User: What is the target, and where does the binder sit?

Model: It is a DUF3006 domain-containing protein from Lachnospiraceae, possibly just one domain of it. The site combines a strand surface, mixing charged and hydrophobic side chains, with a helical stretch at the C-terminus.

User: Here are the sequences of the target and a 93-residue minibinder.

Target: MKYIIDRFEEGNAVCEQEDRTMLLISRSQLPSDAKEGDVILYTDGVYQVDKEATLERKKKIEEKRRKLFG

Starting binder: NNHQASYEIHLKPNVVEFIKKQFERLQLANYGDEILKLIKKGDVKALKRLMAKILKKFPDKRKRLELLFEYIMEEVEREMRRLKLKAAQAAQQ

Backbone model:
């Protein structure tokens, strides 16, 4: 399962799922290095930052923003 | 904001700055200000009406405006989904 951290609020991460729906994940369940904008992978009961997917998402967002300048 | 019929939509500061910058680059800063005011009010119907008006008024900028408006609506809809999640959780305890 893949999630995107939209922001942190009151001890929770507001996360977006692949179907665009939102849910809350407690910060205590997330890796301590999780940051806003990170892609989170849920596997075998554990949440982990997917650093490769996070970087790829960041590149896609930058490409989209460049179209607006372009 | 003194009404409970609509929720204020507060986009992230960096998103607001990006939107303002794009409208300035398009030489439409006044419309950018109006769009941001309507977003903050949560008046999505008025927002969509203004977007349609701008597209008709500036056909020479249509492609860039369509991309910009798509970006804006994505961010607005994301914030609306977040607000709905929080409202649903408050209602259920």

How are substitutions judged?

Model: Each round compares a variant with the incumbent, the best design so far. All structures and binding changes come from a model's predictions, with nothing measured.

User: What does V76A do, in the binder's fourth helix?

Model: It is predicted to be harmless. Val76 has no steady contact with the target, so trimming it probably costs little, although the variant's placement is uncertain. The starting design remains the incumbent.

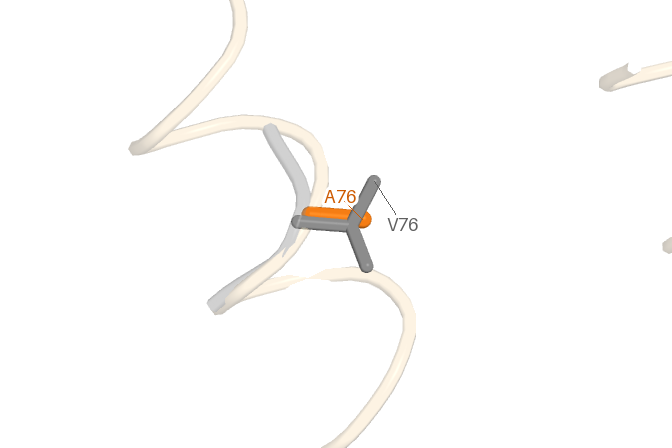
V76A, with no target residue near enough to draw; close-ups show the old side chain in gray, the new in orange and target residues in blue. The close-ups each come from a single predicted structure, whose polar contacts are dashed; the text goes by what most predictions agree on, which may be fewer bonds.

User: And L85W, further along that helix?

Model: Predicted affinity falls, so Leu85 stays. The leucine rests against the target's Met22, Leu23 and Leu24. Tryptophan is also hydrophobic but may be too bulky for this strand surface; the model cannot place the variant reliably.

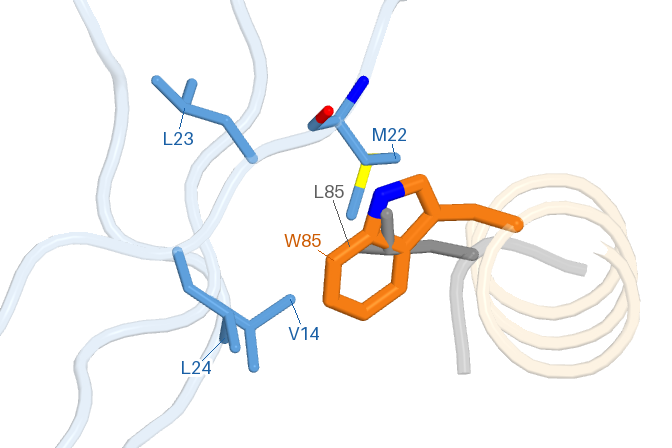
L85W with the target's Val14, Met22, Leu23 and Leu24.

User: What about S6G, in a loop near the binder's N-terminus?

Model: It scores level with the incumbent and is not kept. Ser6 makes no lasting target contact, so glycine removes nothing obvious from the interface. How this variant docks is unclear.

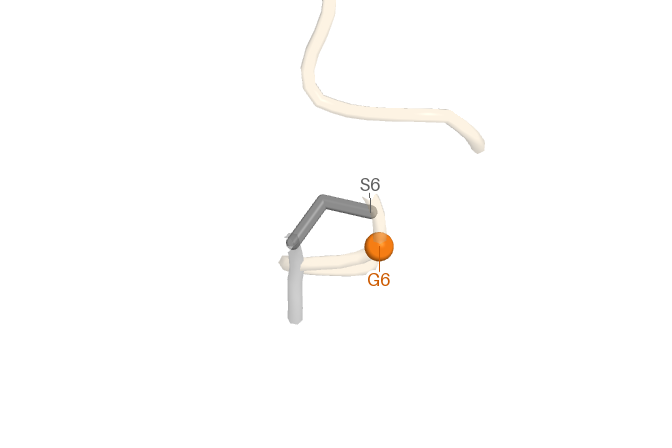
S6G, with no target residue close enough to show.

User: How does R25I fare, in the first helix?

Model: Predicted affinity barely moves, and Arg25 stays. The arginine lies against the target's Phe69. Isoleucine might offer similar nonpolar contact, but the modelled complex is too uncertain to tell.

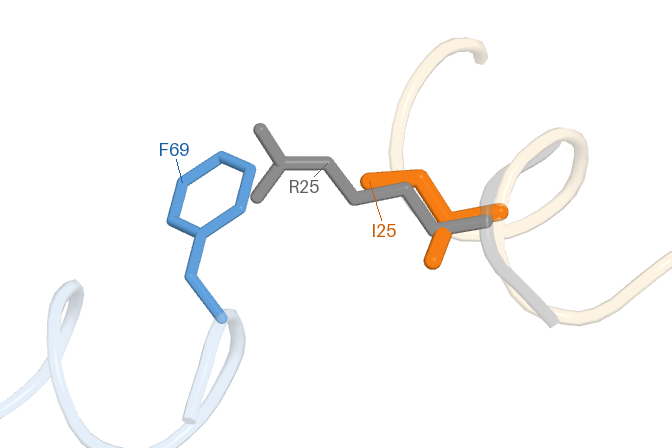
R25I beside the target's Phe69.

User: What happens with K12Y, in the loop before that helix?

Model: It is predicted to be harmful and is dropped. Lys12 forms salt bridges with the target's Asp6 and Glu36, hydrogen-bonds to the Asp6 backbone, and lies against both Asp6 and the like-charged Arg7. The tyrosine variant has no dependable geometry, but losing a positive charge beside these acids is a plausible cause.

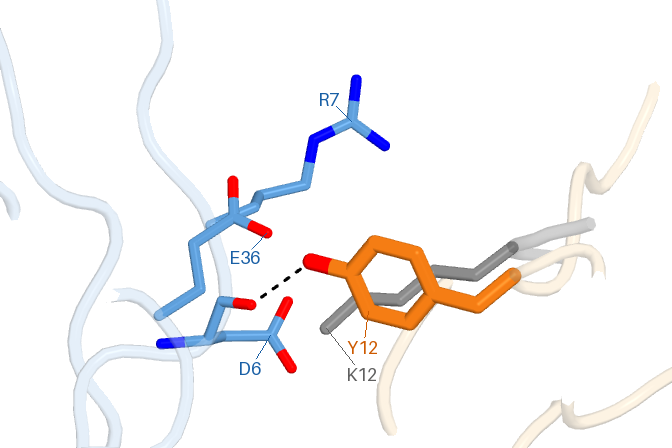
K12Y with the target's Asp6, Arg7 and Glu36.

User: And L67M, in the fourth helix?

Model: The two designs score about alike, so the incumbent stands. The binder's Leu67 packs against the target's Lys67 and Leu68, and methionine does the same. Either flexible or branched hydrophobic bulk seems acceptable here.

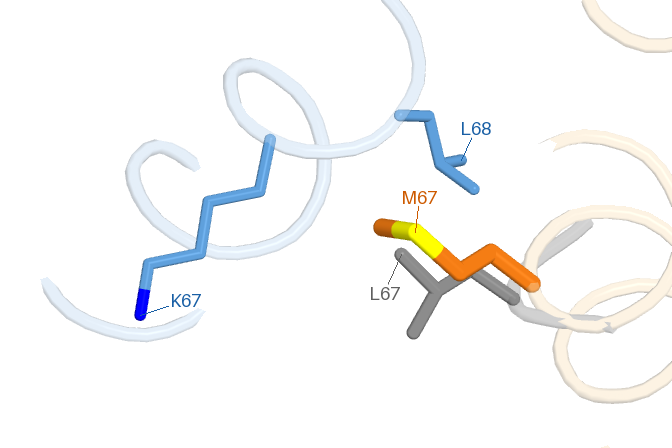
L67M against the target's Lys67 and Leu68.

User: What does E74Y do, in the same helix?

Model: It scores below the incumbent and is set aside. Glu74 only grazes the target's Lys64, and the variant cannot be positioned with confidence, so the contacts do not explain the drop.

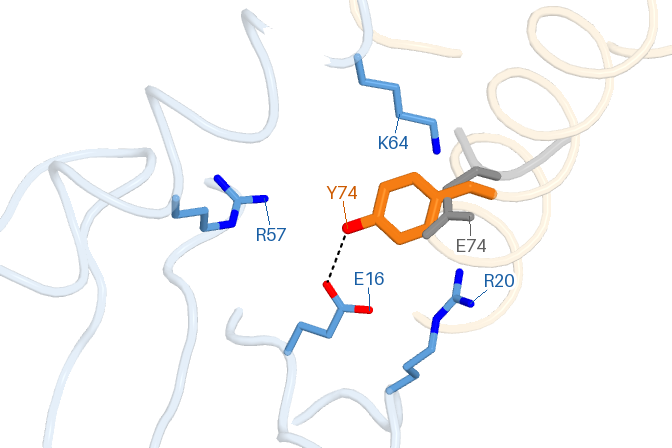
E74Y with the target's Glu16, Arg20, Arg57 and Lys64.

User: What about R81I, two turns further on?

Model: Predicted affinity drops, and Arg81 is retained. It forms a salt bridge with the target's Glu16 and lies along the target's Arg20, hydrogen-bonding to its backbone despite their like charges. Isoleucine's side chain can supply neither polar interaction, which probably accounts for the loss, though its placement is unresolved.

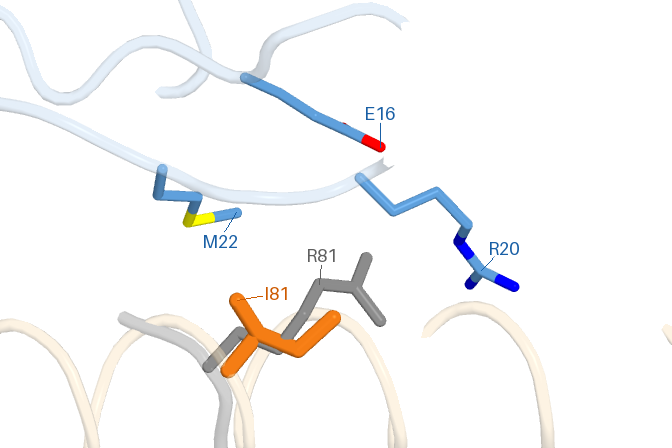
R81I with the target's Glu16, Arg20 and Met22.

User: And L85Y?

Model: This is predicted to be harmful, so leucine stays. As with tryptophan, no trustworthy arrangement emerges. Both results suggest that the target's Met22, Leu23 and Leu24 suit a compact aliphatic side chain better than a large ring.

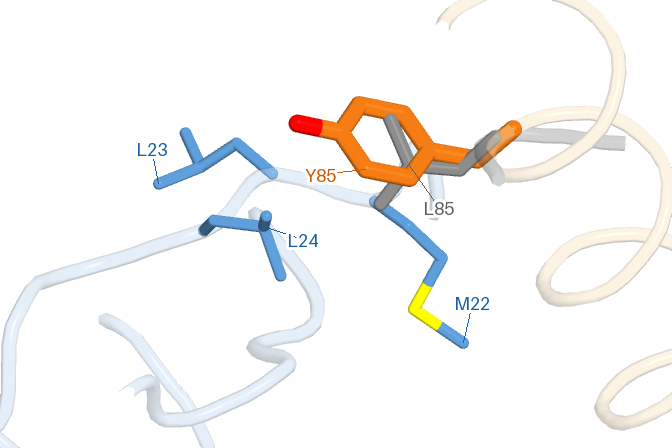
L85Y beside the target's Met22, Leu23 and Leu24.

User: How does R64K do, in the fourth helix?

Model: Predicted affinity is essentially unchanged, and the incumbent holds. The binder's Arg64 hydrogen-bonds to the backbone of the target's Leu68 and Phe69 and leans on Phe69. Lysine keeps the charge but merely brushes Leu68 and the target's Gly70, so those hydrogen bonds appear dispensable.

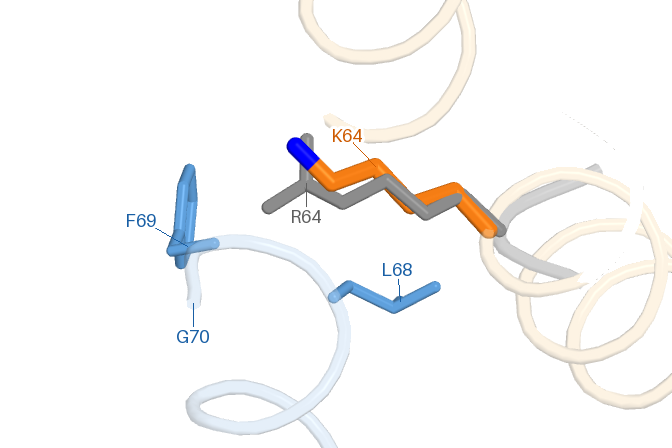
R64K with the target's Leu68, Phe69 and Gly70.

User: What about R78Y, in that helix too?

Model: It scores below the incumbent and is not adopted. Arg78 pairs with the target's Glu16 and touches Met22, although the target's positive Arg57 is close. Giving up the salt bridge may outweigh any relief from repulsion, but the tyrosine variant's docking is too doubtful to confirm that.

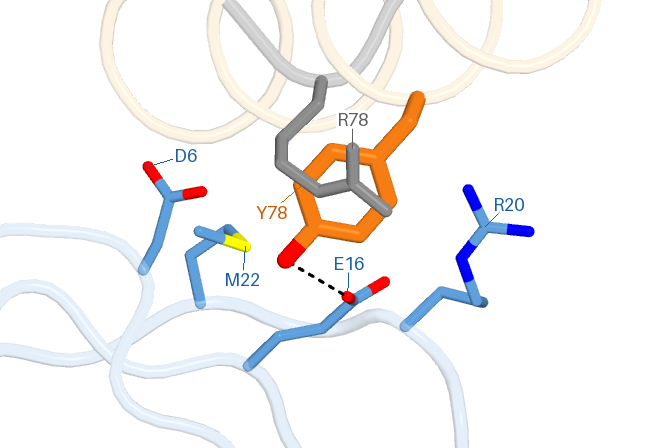
R78Y with the target's Asp6, Glu16, Arg20 and Met22.

User: And Q22V, in the first helix?

Model: Predicted affinity rises sharply, and this variant becomes the incumbent. The binder's Gln22 touches the target's Phe69, whereas valine packs against both Leu68 and Phe69. A small hydrophobic side chain probably matches this greasy pair better than a polar amide does.

Nearby contacts shift too. The binder's Lys21 now touches Phe69, its Arg25 hydrogen-bonds to the Phe69 backbone, and its Tyr71 meets Leu68, while its Leu67 loses the target's Lys67.

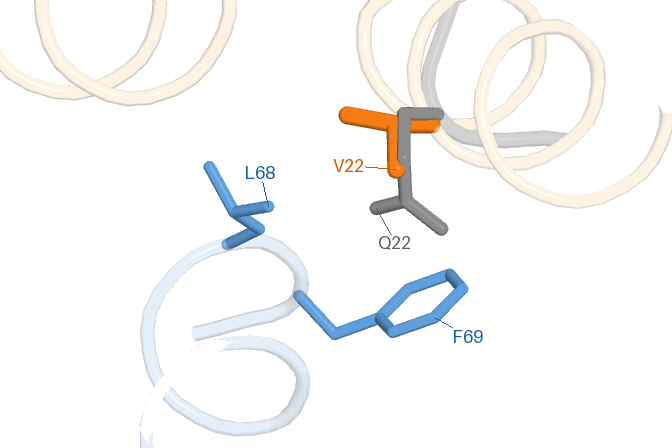
Q22V beside the target's Leu68 and Phe69.

User: What does R82Y do, in the fourth helix?

Model: It scores far above the incumbent and is carried forward alongside Q22V. Arg82 lies against the target's Arg7 and Val14 and forms a salt bridge with Glu9, but puts its positive charge next to that of Arg7. Tyrosine packs against all of these and hydrogen-bonds to Glu9. The likely benefit is a neutral ring that covers the patch without repulsion. Elsewhere, the binder's Phe18 loses contact with the target's Phe69.

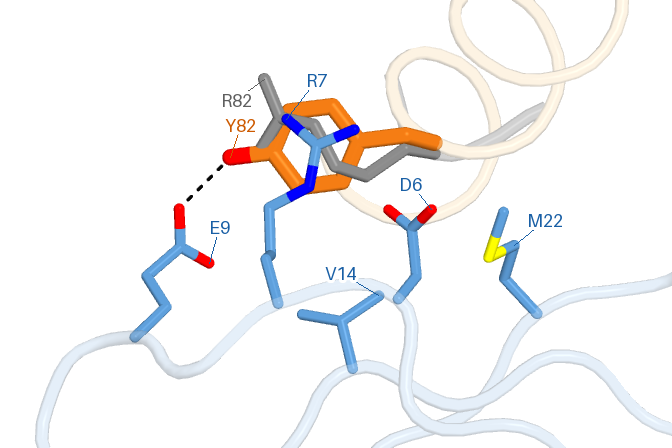
R82Y with the target's Asp6, Arg7, Glu9, Val14 and Met22.

User: What about E79I, one turn earlier?

Model: It is predicted to be harmful, so Glu79 stays. Glutamate forms a salt bridge with the target's Arg7, which isoleucine hardly reaches. The binder's Lys12 also stops packing against the target's Asp6. Arg7 seems to favor an acidic partner at this position.

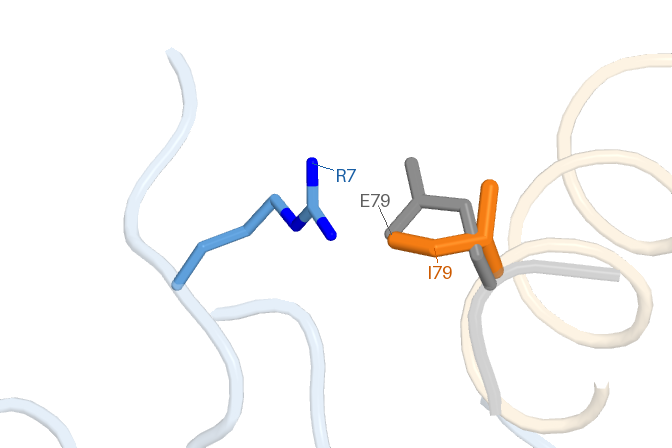
E79I near the target's Arg7.

User: And V15I, in the first helix?

Model: Predicted affinity holds steady, and the substitution is not kept. Val15 only skims the target's Arg65, and isoleucine makes no consistent contact, so the extra carbon seems to add nothing.

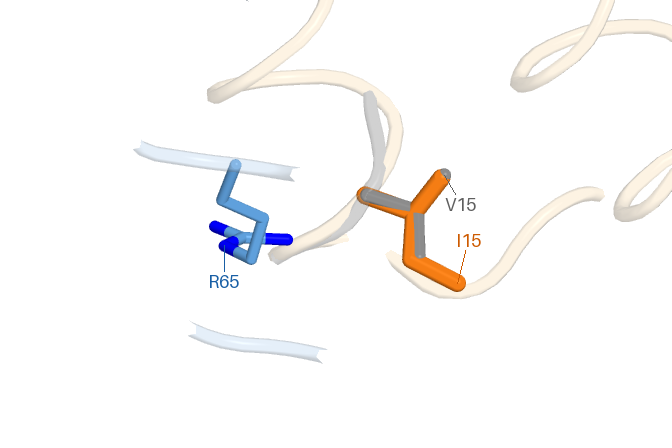
V15I near the target's Arg65.

User: What happens with Y82D?

Model: It scores far below the incumbent, which keeps Tyr82. Aspartate gains a salt bridge with the target's Arg7 but gives up the ring's packing against Arg7, Glu9 and Val14 and the hydrogen bond to Glu9.

The binder's Glu79 also loses its bridge to Arg7, its Lys12 eases away from Asp6 and Arg7, and its Lys86 comes near the like-charged Arg7, although Phe18 regains the target's Phe69. Taken with the arginine result, this suggests that neutral coverage matters more at position 82 than either charge.

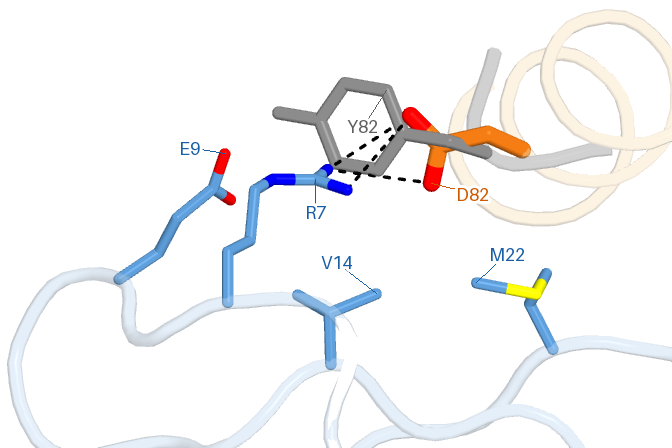
Y82D with the target's Arg7, Glu9, Val14 and Met22.

User: How does K57R fare, in the binder's third helix?

Model: It is predicted to be harmless, and the incumbent stands. Neither side chain holds a contact with the target. The binder's Arg78 comes near the target's positive Arg20, at no evident cost.

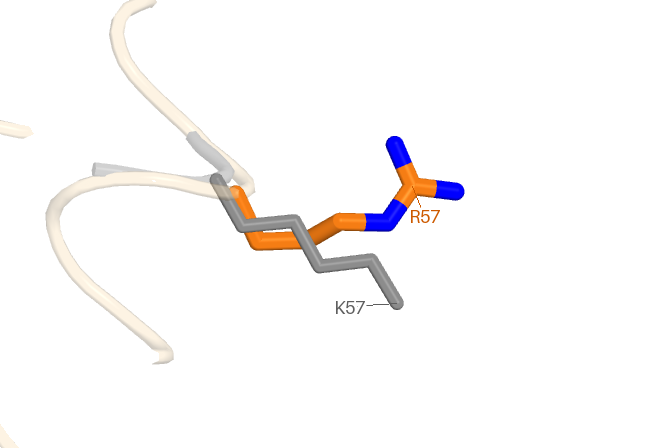
K57R, with no target residue within drawing range.

User: And K20R, in the first helix?

Model: The variant scores about the same and is left behind. The binder's Lys20 has no stable target contact, and arginine keeps the charge without finding one.

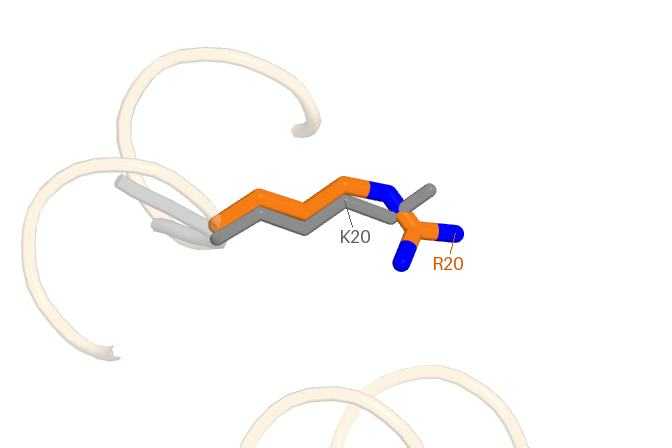
K20R, with no target residue near enough to appear.

User: What about N14E, at the start of that helix?

Model: Predicted affinity hardly changes, so Asn14 stays. Asparagine has only a glancing contact with the target's Arg65, while glutamate forms a salt bridge with it. Water may compete for that pair, leaving little net gain.

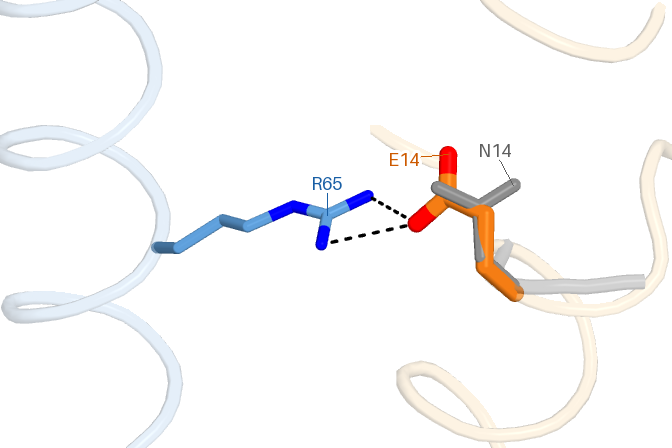
N14E beside the target's Arg65.

User: Which design is best overall?

Model: The one carrying Q22V and R82Y. It scores far above the starting design, and its interface is predicted with confidence.

Final binder: NNHQASYEIHLKPNVVEFIKKVFERLQLANYGDEILKLIKKGDVKALKRLMAKILKKFPDKRKRLELLFEYIMEEVEREMRYLKLKAAQAAQQ

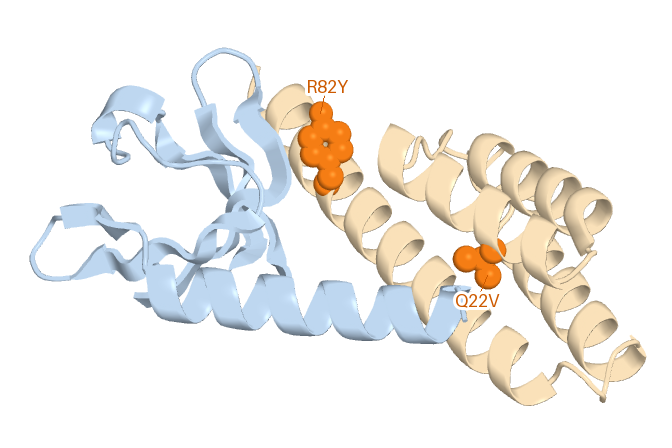
The final complex, with the target in pale blue, the binder in pale orange and the side chains that differ from the start as orange spheres.

User: So what does this target want from a binder?

Model: The predictions favor hydrophobic packing around the target's Leu68 and Phe69. Binder Val22 covers both, supported by Phe18, Arg25, Arg64 and Tyr71. On the strands, they favor a neutral, hydrogen-bonding aromatic at binder position 82, over the target's Arg7, Glu9 and Val14, and a leucine at 85, against Met22, Leu23 and Leu24.

They also favor keeping the binder's charges: Lys12 for the target's Asp6, Glu79 for Arg7, and Arg81 for Glu16. Arg78 and Glu74 both fare better than tyrosine, though neither has a salt bridge in the final model.

What the predictions disfavor is a large ring at 85, arginine or aspartate at 82, and trading those charged residues for aromatic or aliphatic ones. An added salt bridge is no guarantee of higher predicted affinity, and conservative changes away from the interface make little difference.